The target is a CopY family transcriptional regulator from an unclassified Streptomyces.

Target sequence, possibly a single domain: MADRTTGGAGHSRRRGRGALEAEMLGALRQASTPATVGWVQERLGGDLAYTTVMTILTRLHAKGAVVRERVGQSFQWTLISRGAP

Starting nanobody, numbered sequentially along the chain: QVQLQESGGGLEQPGGSLRLSCATSGVNINKVWIGWYRQAPGKQRELVATFIGANDAVYADFVEGRFTISRDNAKNTVYLQMNGLRPEDTAVYYCHALRDYSESGRNDEYWGQGTQVTVSS

Every structure and binding outcome here is computed, and nothing has been measured.

## Step 1: Larger side chains in CDR3

We begin with L98->Y/D100->K/N107->W. The binder's L98 rests against target F75, while D100 has no steady partner. N107 also touches F75, and hydrogen-bonds to target Y50, R70 and Q73, partly through its backbone.

The calculation strongly disfavors this variant, so the starting design remains our reference, the best so far. No reliable pose emerges. A tryptophan may be too bulky for the asparagine's closely bonded site, but we cannot separate the three changes.

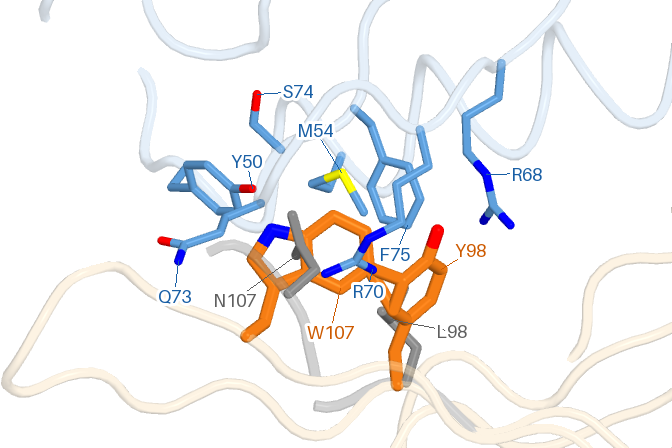
N107->W and L98->Y, laid onto the reference pose near target Y50, R70 and F75, with old side chains gray, new ones orange and target residues blue. Dashes in these pictures mark polar contacts in a single prediction; the description keeps to bonds found in a majority of the models.

## Step 2: Rings at 33, 105 and 107

Next comes W33->F/G105->H/N107->F. In CDR1, W33 lies across the target's helical M54, T55 and T58. Binder G105 grazes target Y50, Q73 and S74, and N107 makes the hydrogen bonds we just met.

Predicted affinity is far lower, and the model cannot place the binder with confidence. Phenylalanine cannot reproduce asparagine's side-chain hydrogen bonding, which makes position 107 a plausible cause.

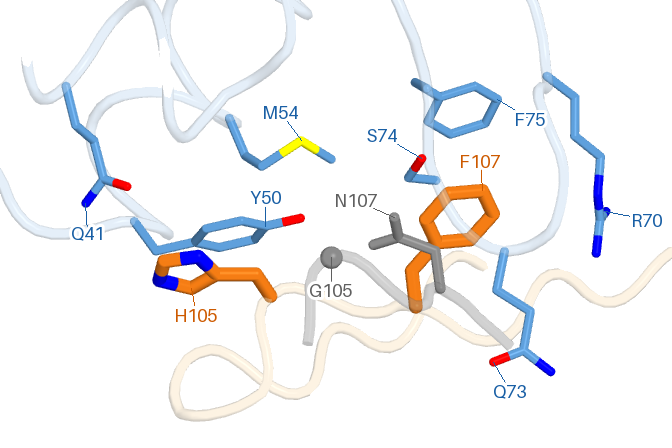
N107->F and G105->H, with target Q41, Y50, Q73 and F75.

## Step 3: Three polar CDR3 residues

Now consider D100->Y/R106->Q/N107->M. D100 has no lasting contact, R106 only brushes target Q73, and N107 links target Y50, R70, Q73 and F75.

By the model, this nanobody is much less likely to bind, and its placement is uncertain. Methionine is more flexible than the rings tried at 107, but it too lacks the amide, which may be what that site needs.

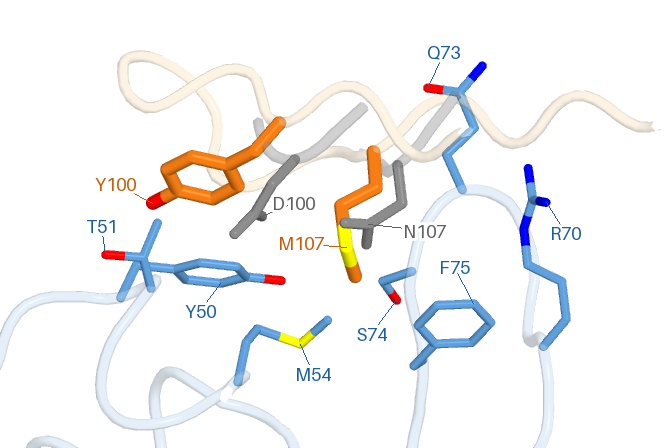
N107->M and D100->Y beside target Y50, M54, R70 and F75.

## Step 4: Near the target's threonines

We turn to T50->S/I52->M/S102->G. In CDR2, the binder's T50 skims target T58, and I52 leans on target T55. In CDR3, S102 lightly touches target Y50.

The modelled interface deteriorates sharply, leaving no dependable pose. Such modest contacts hardly explain it. Perhaps losing two beta-branched side chains and adding a glycine makes the binding surface too mobile.

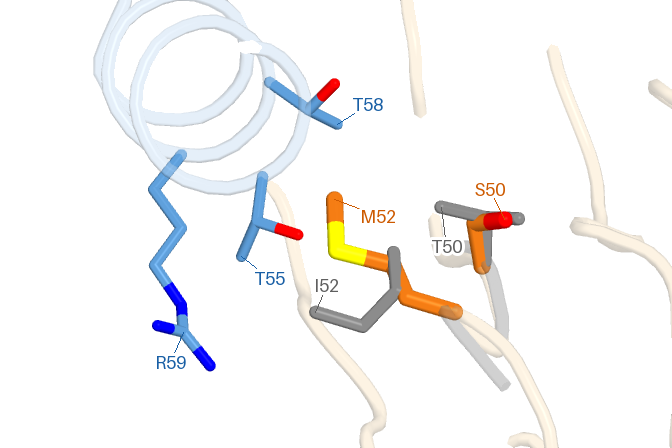
I52->M and T50->S, laid onto the reference pose by target T55, T58 and R59.

## Step 5: Two hydroxyls and a ring

Here the changes are V58->S/L98->T/N107->F. The binder's V58 sits against target R59, while L98 and the hydrogen-bonding N107 both meet target F75.

Together they are expected to reduce affinity greatly, and no convincing complex is predicted. Smaller, polar residues at 58 and 98 probably give up nonpolar contact, and the amide at 107 is missing again.

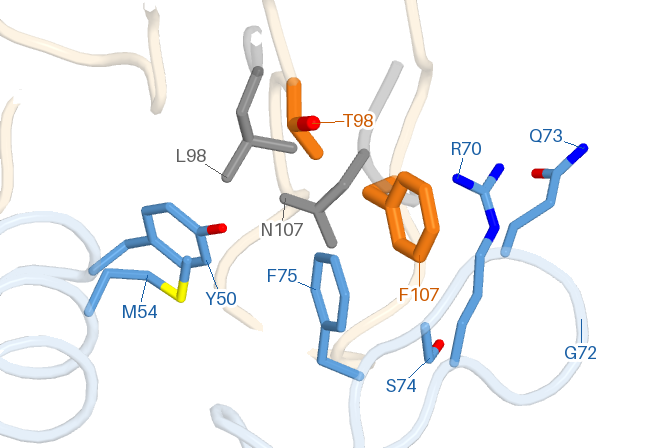
N107->F and L98->T around target R70, Q73 and F75.

## Step 6: A valine and two tyrosines

Take V58->L/Y59->H/Y101->W. V58 contacts target R59, and the binder's Y59 and Y101 make only glancing contact with target A62 and Y50, respectively.

This set is heavily disfavored by the calculation, with no trustworthy pose to inspect. Each change keeps an aliphatic or aromatic character, so exact shape may matter, though the contacts do not tell us where.

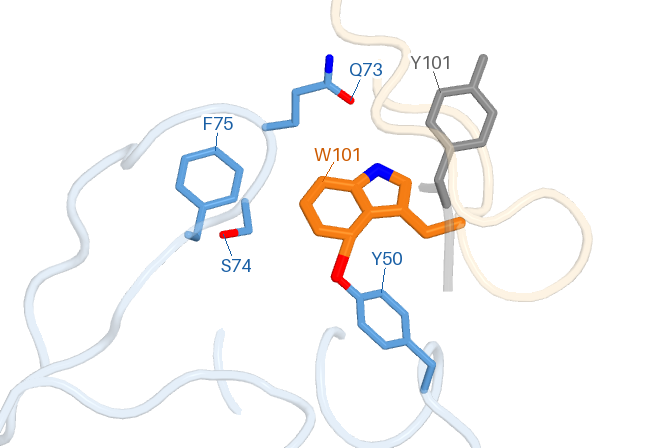
Y101->W with target Y50, Q73, S74 and F75.

## Step 7: Three small residues

Now we have A57->T/S102->P/G105->H. A57 in CDR2 has no steady contact. S102 and G105 both just reach target Y50, and G105 also skims target Q73 and S74.

The modelled interface improves greatly, and this variant becomes the reference, with all three changes carried forward.

P102 now nestles against target Y50 and T51. H105 also lies against Y50 and hydrogen-bonds to target Q41, while T57 still lacks a steady partner. Elsewhere, target R70 gains a hydrogen bond from N107 and packing from E109, although the binder's I52 eases away from target T55.

Proline plausibly stiffens the loop while offering a nonpolar ring to the tyrosine, and histidine can both pack and hydrogen-bond. No single change can take the credit. Notice, though, that G105->H also appears in step 2, so the company a change keeps matters.

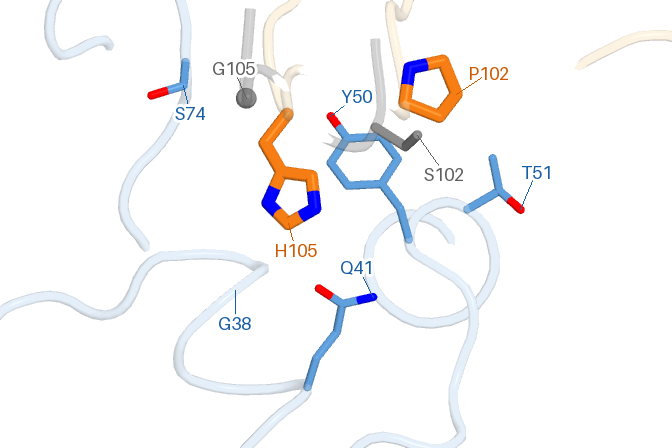
G105->H and S102->P beside target Q41, Y50 and T51.

## Step 8: Exchanging rings

From this reference we try W33->H/P102->F/H105->V. W33 covers target M54, T55 and T58. P102 and H105 share target Y50, with H105 also bonded to target Q41.

Predicted affinity is much lower, and the pose becomes uncertain. Valine cannot make histidine's hydrogen bond, and phenylalanine releases proline's backbone constraint, so the arrangement around Y50 may come apart.

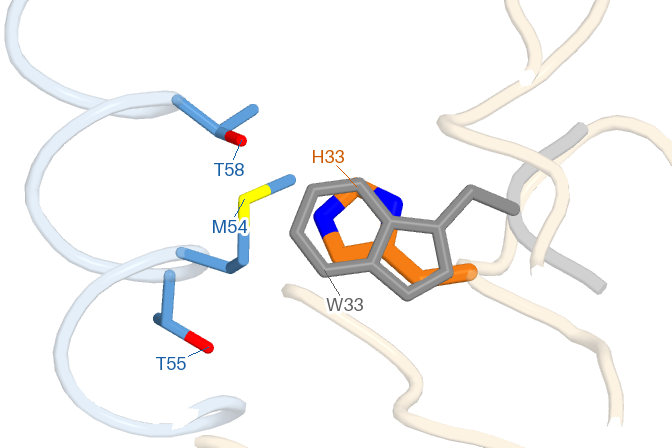
W33->H against target M54, T55 and T58.

## Step 9: Along the target helix

The next set is W33->F/D100->E/P102->I. W33 lies on the target helix around T55, and P102 meets target Y50 and T51. In the current reference, D100 both touches Y50 and hydrogen-bonds to it.

The model finds binding far less likely and settles on no clear pose. Isoleucine is nonpolar but cannot restrain the backbone as proline does. The longer acid at 100 might also fit poorly.

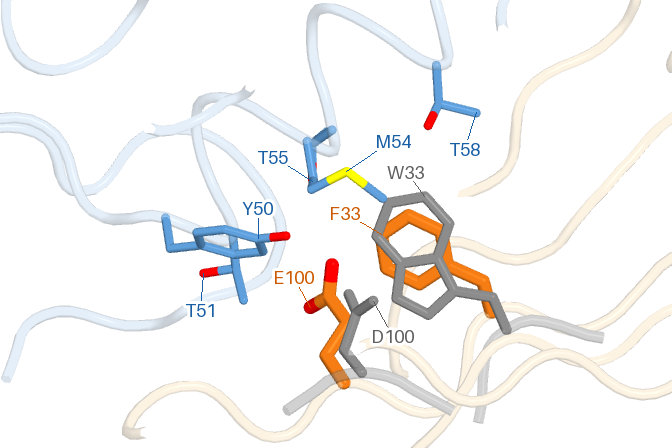
W33->F and D100->E along target Y50, T51, M54, T55 and T58.

## Step 10: Size and charge

Consider W33->G/P102->E/R106->Y. W33 spans target M54, T55 and T58, P102 adjoins target Y50 and T51, and R106 now rests on target Q73.

The calculation disfavors the combination by a wide margin, offering no credible placement. Glycine removes the whole side chain at 33, probably leaving a gap, while glutamate puts a charge where proline supplied nonpolar contact.

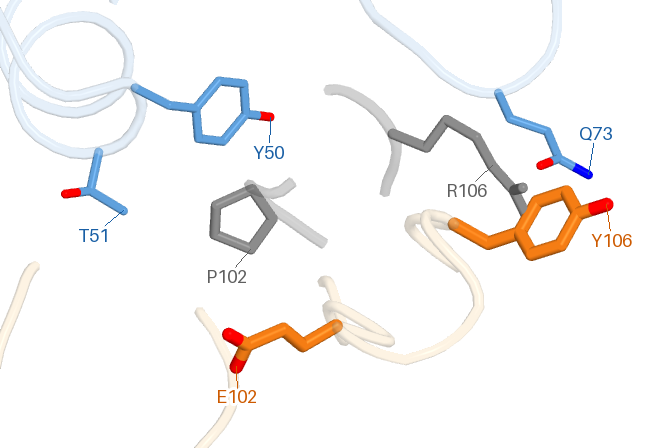
R106->Y and P102->E, laid onto the reference pose near target Y50, T51 and Q73.

## Step 11: A more positive CDR3

We move to L98->K/P102->A/D108->N. L98 contacts target F75, P102 sits by target Y50 and T51, and D108 scarcely reaches target R70.

Affinity is expected to fall steeply, and the binder has no well-defined position. Lysine may suit the phenyl ring poorly, especially with target arginines nearby, and alanine could loosen the loop.

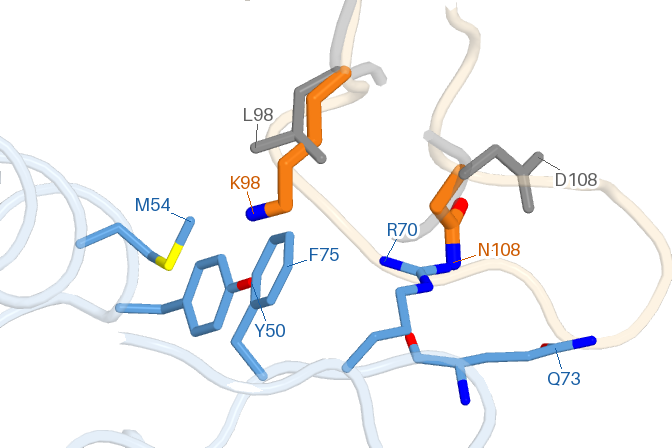
L98->K and D108->N, laid onto the reference pose near target R70 and F75.

## Step 12: A glutamate and two serines

Now for L98->E/D100->S/P102->S. The old residues all meet target aromatics: L98 at F75, and D100 and P102 at Y50.

The modelled interface deteriorates severely, and the binder adopts a different pose. E98 forms salt bridges with target R59 and K63. S100 touches target R17 and hydrogen-bonds to target E21 and the backbone of G18, while S102 grazes R17. These polar contacts apparently cannot repay the loss of the original arrangement, so we keep the reference.

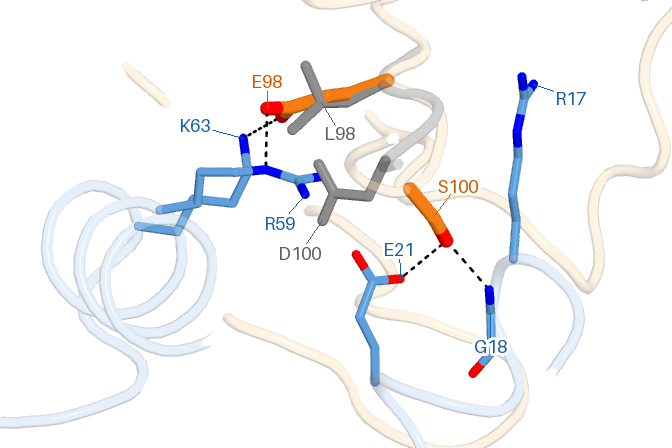
D100->S and L98->E, with the reference laid onto the variant's pose, near target R17, G18, E21, R59 and K63.

## Step 13: Amides and charges

Here we test W33->F/R99->N/N107->D. W33 lies over target M54, T55 and T58, and R99 has no regular partner. N107 hydrogen-bonds to target R70 and Q73 and touches F75.

Binding is much less likely, by the model, and no firm pose appears. Aspartate has nearly asparagine's shape and might seem suited to an arginine, but its charge could be costly beside F75. The other changes may contribute too.

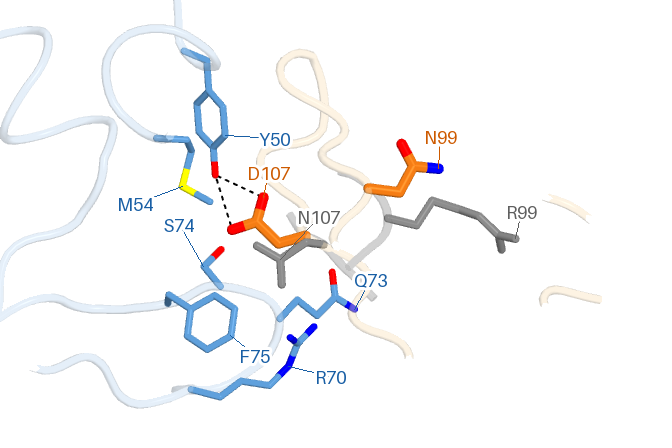
N107->D and R99->N with target Y50, R70, Q73 and F75.

## Step 14: Glycines in CDR3

Next is L98->G/P102->L/D108->G. L98 leans on target F75 and P102 on target Y50 and T51, while D108 lies at the fringe of target R70.

Predicted affinity drops far below the reference's, with the pose unresolved. Adding two glycines and removing a proline probably makes CDR3 harder to order, and the leucine contact with F75 is forfeited.

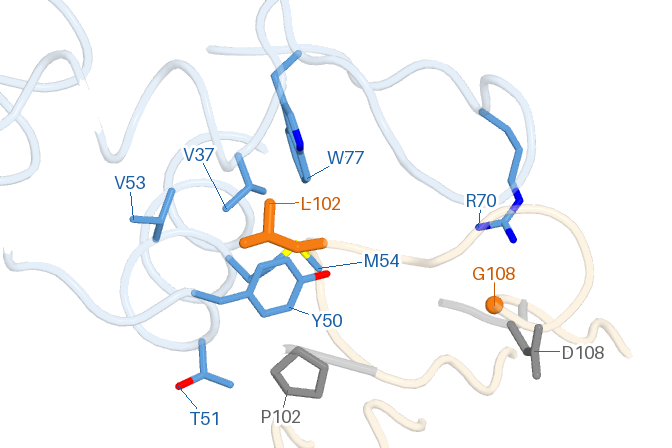
P102->L and D108->G, laid onto the reference pose near target Y50, T51, M54 and R70.

## Step 15: Facing the target's strands

We come to P102->M/N107->A/E109->D. P102 touches target Y50 and T51, and N107 bonds to target R70 and Q73. E109 forms a salt bridge with target R68 and lies against R70 and F75.

This variant is strongly disfavored by the calculation and cannot be placed reliably. Aspartate keeps the charge at 109 but may lack the reach. Losing the proline or the amide could equally be responsible.

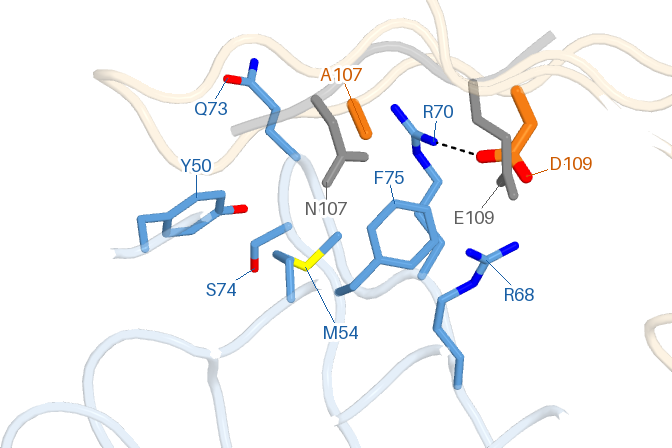
N107->A and E109->D facing target R68, R70, Q73 and F75.

## Step 16: Redistributing polarity

Take I52->Q/D100->S/H105->I. I52 now only brushes target T55. D100 and H105 both contact target Y50, with hydrogen bonds to Y50 and target Q41, respectively.

These changes are expected to reduce affinity substantially, and the model gives no assured pose. Isoleucine cannot hydrogen-bond through its side chain, and serine offers Y50 little surface, so either may weaken this patch.

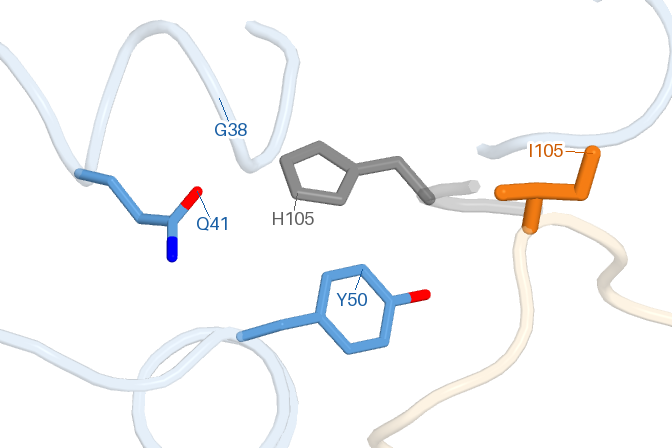
H105->I, laid onto the reference pose beside target G38, Q41 and Y50.

## Step 17: One change in each CDR

Now consider W33->F/I52->V/D100->L. W33 covers target M54, T55 and T58, I52 skims T55, and D100 touches and hydrogen-bonds to target Y50.

Predicted affinity is higher, and this variant becomes the reference.

L100 gives up the hydrogen bond but spreads across target Y50, T51 and M54. F33 retains target M54 and T55 and lets go of T58. The binder's V52 now fits against both T55 and T58, and its V58 also reaches target T58.

The likely gain is a more continuous nonpolar surface along the helix, though no change is isolated. W33->F also appears in three disfavored variants, which shows why a poor result for a set does not rule out each member.

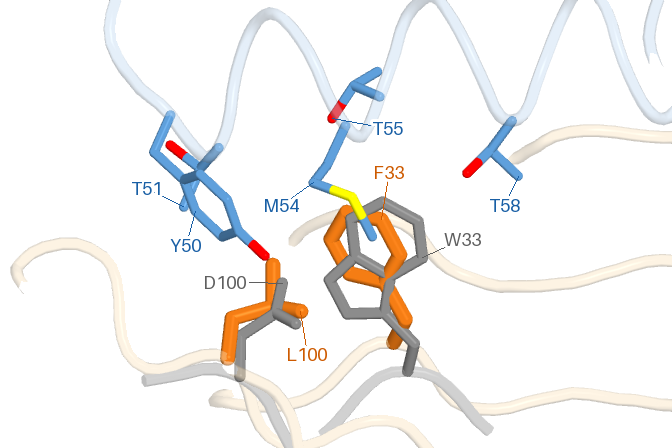
W33->F and D100->L along target Y50, T51, M54, T55 and T58.

## What this target wants

The best design overall comes from step 17, and its predicted affinity is far higher than the start's. It carries W33->F/I52->V/A57->T/D100->L/S102->P/G105->H, and its interface is modelled with confidence.

Final sequence: QVQLQESGGGLEQPGGSLRLSCATSGVNINKVFIGWYRQAPGKQRELVATFVGANDTVYADFVEGRFTISRDNAKNTVYLQMNGLRPEDTAVYYCHALRLYPESHRNDEYWGQGTQVTVSS

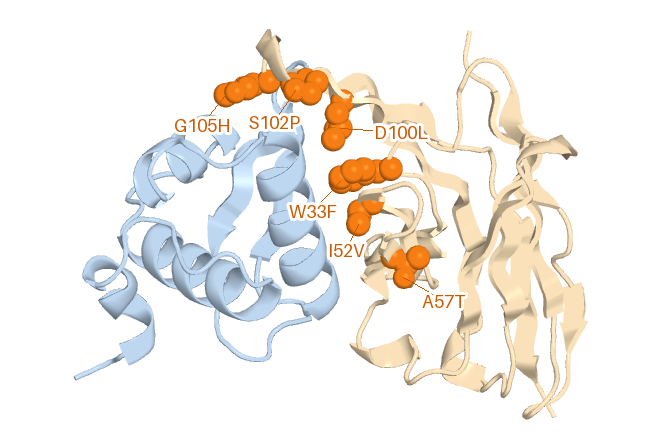
The final complex, with the target pale blue, the binder pale orange and the side chains that differ from the start as orange spheres.

Along the target helix from Y50 to R59, the predictions favor fitted nonpolar side chains: the binder's F33, V52, V58 and L100. Around target Y50 they also favor proline at 102 and histidine at 105, whose ring can hydrogen-bond to target Q41.

On the target's strands, they favor keeping leucine at 98 against F75, asparagine at 107 bonded to R70 and Q73, and glutamate at 109 paired with R68 and R70. The binder's Y37 and H96 add hydrogen bonds to target R68, D56 forms a salt bridge with target R59, and L47 lies against target H61 and A62, although these four positions are never varied.

The predictions argue against replacing L98, P102 or N107, or putting glycines into the contacting loops. Every variant that does so is strongly disfavored, though always alongside other changes. What they favor overall is a restrained CDR3, close nonpolar packing on the helix, and acids and hydrogen-bonding groups within reach of the target's arginines.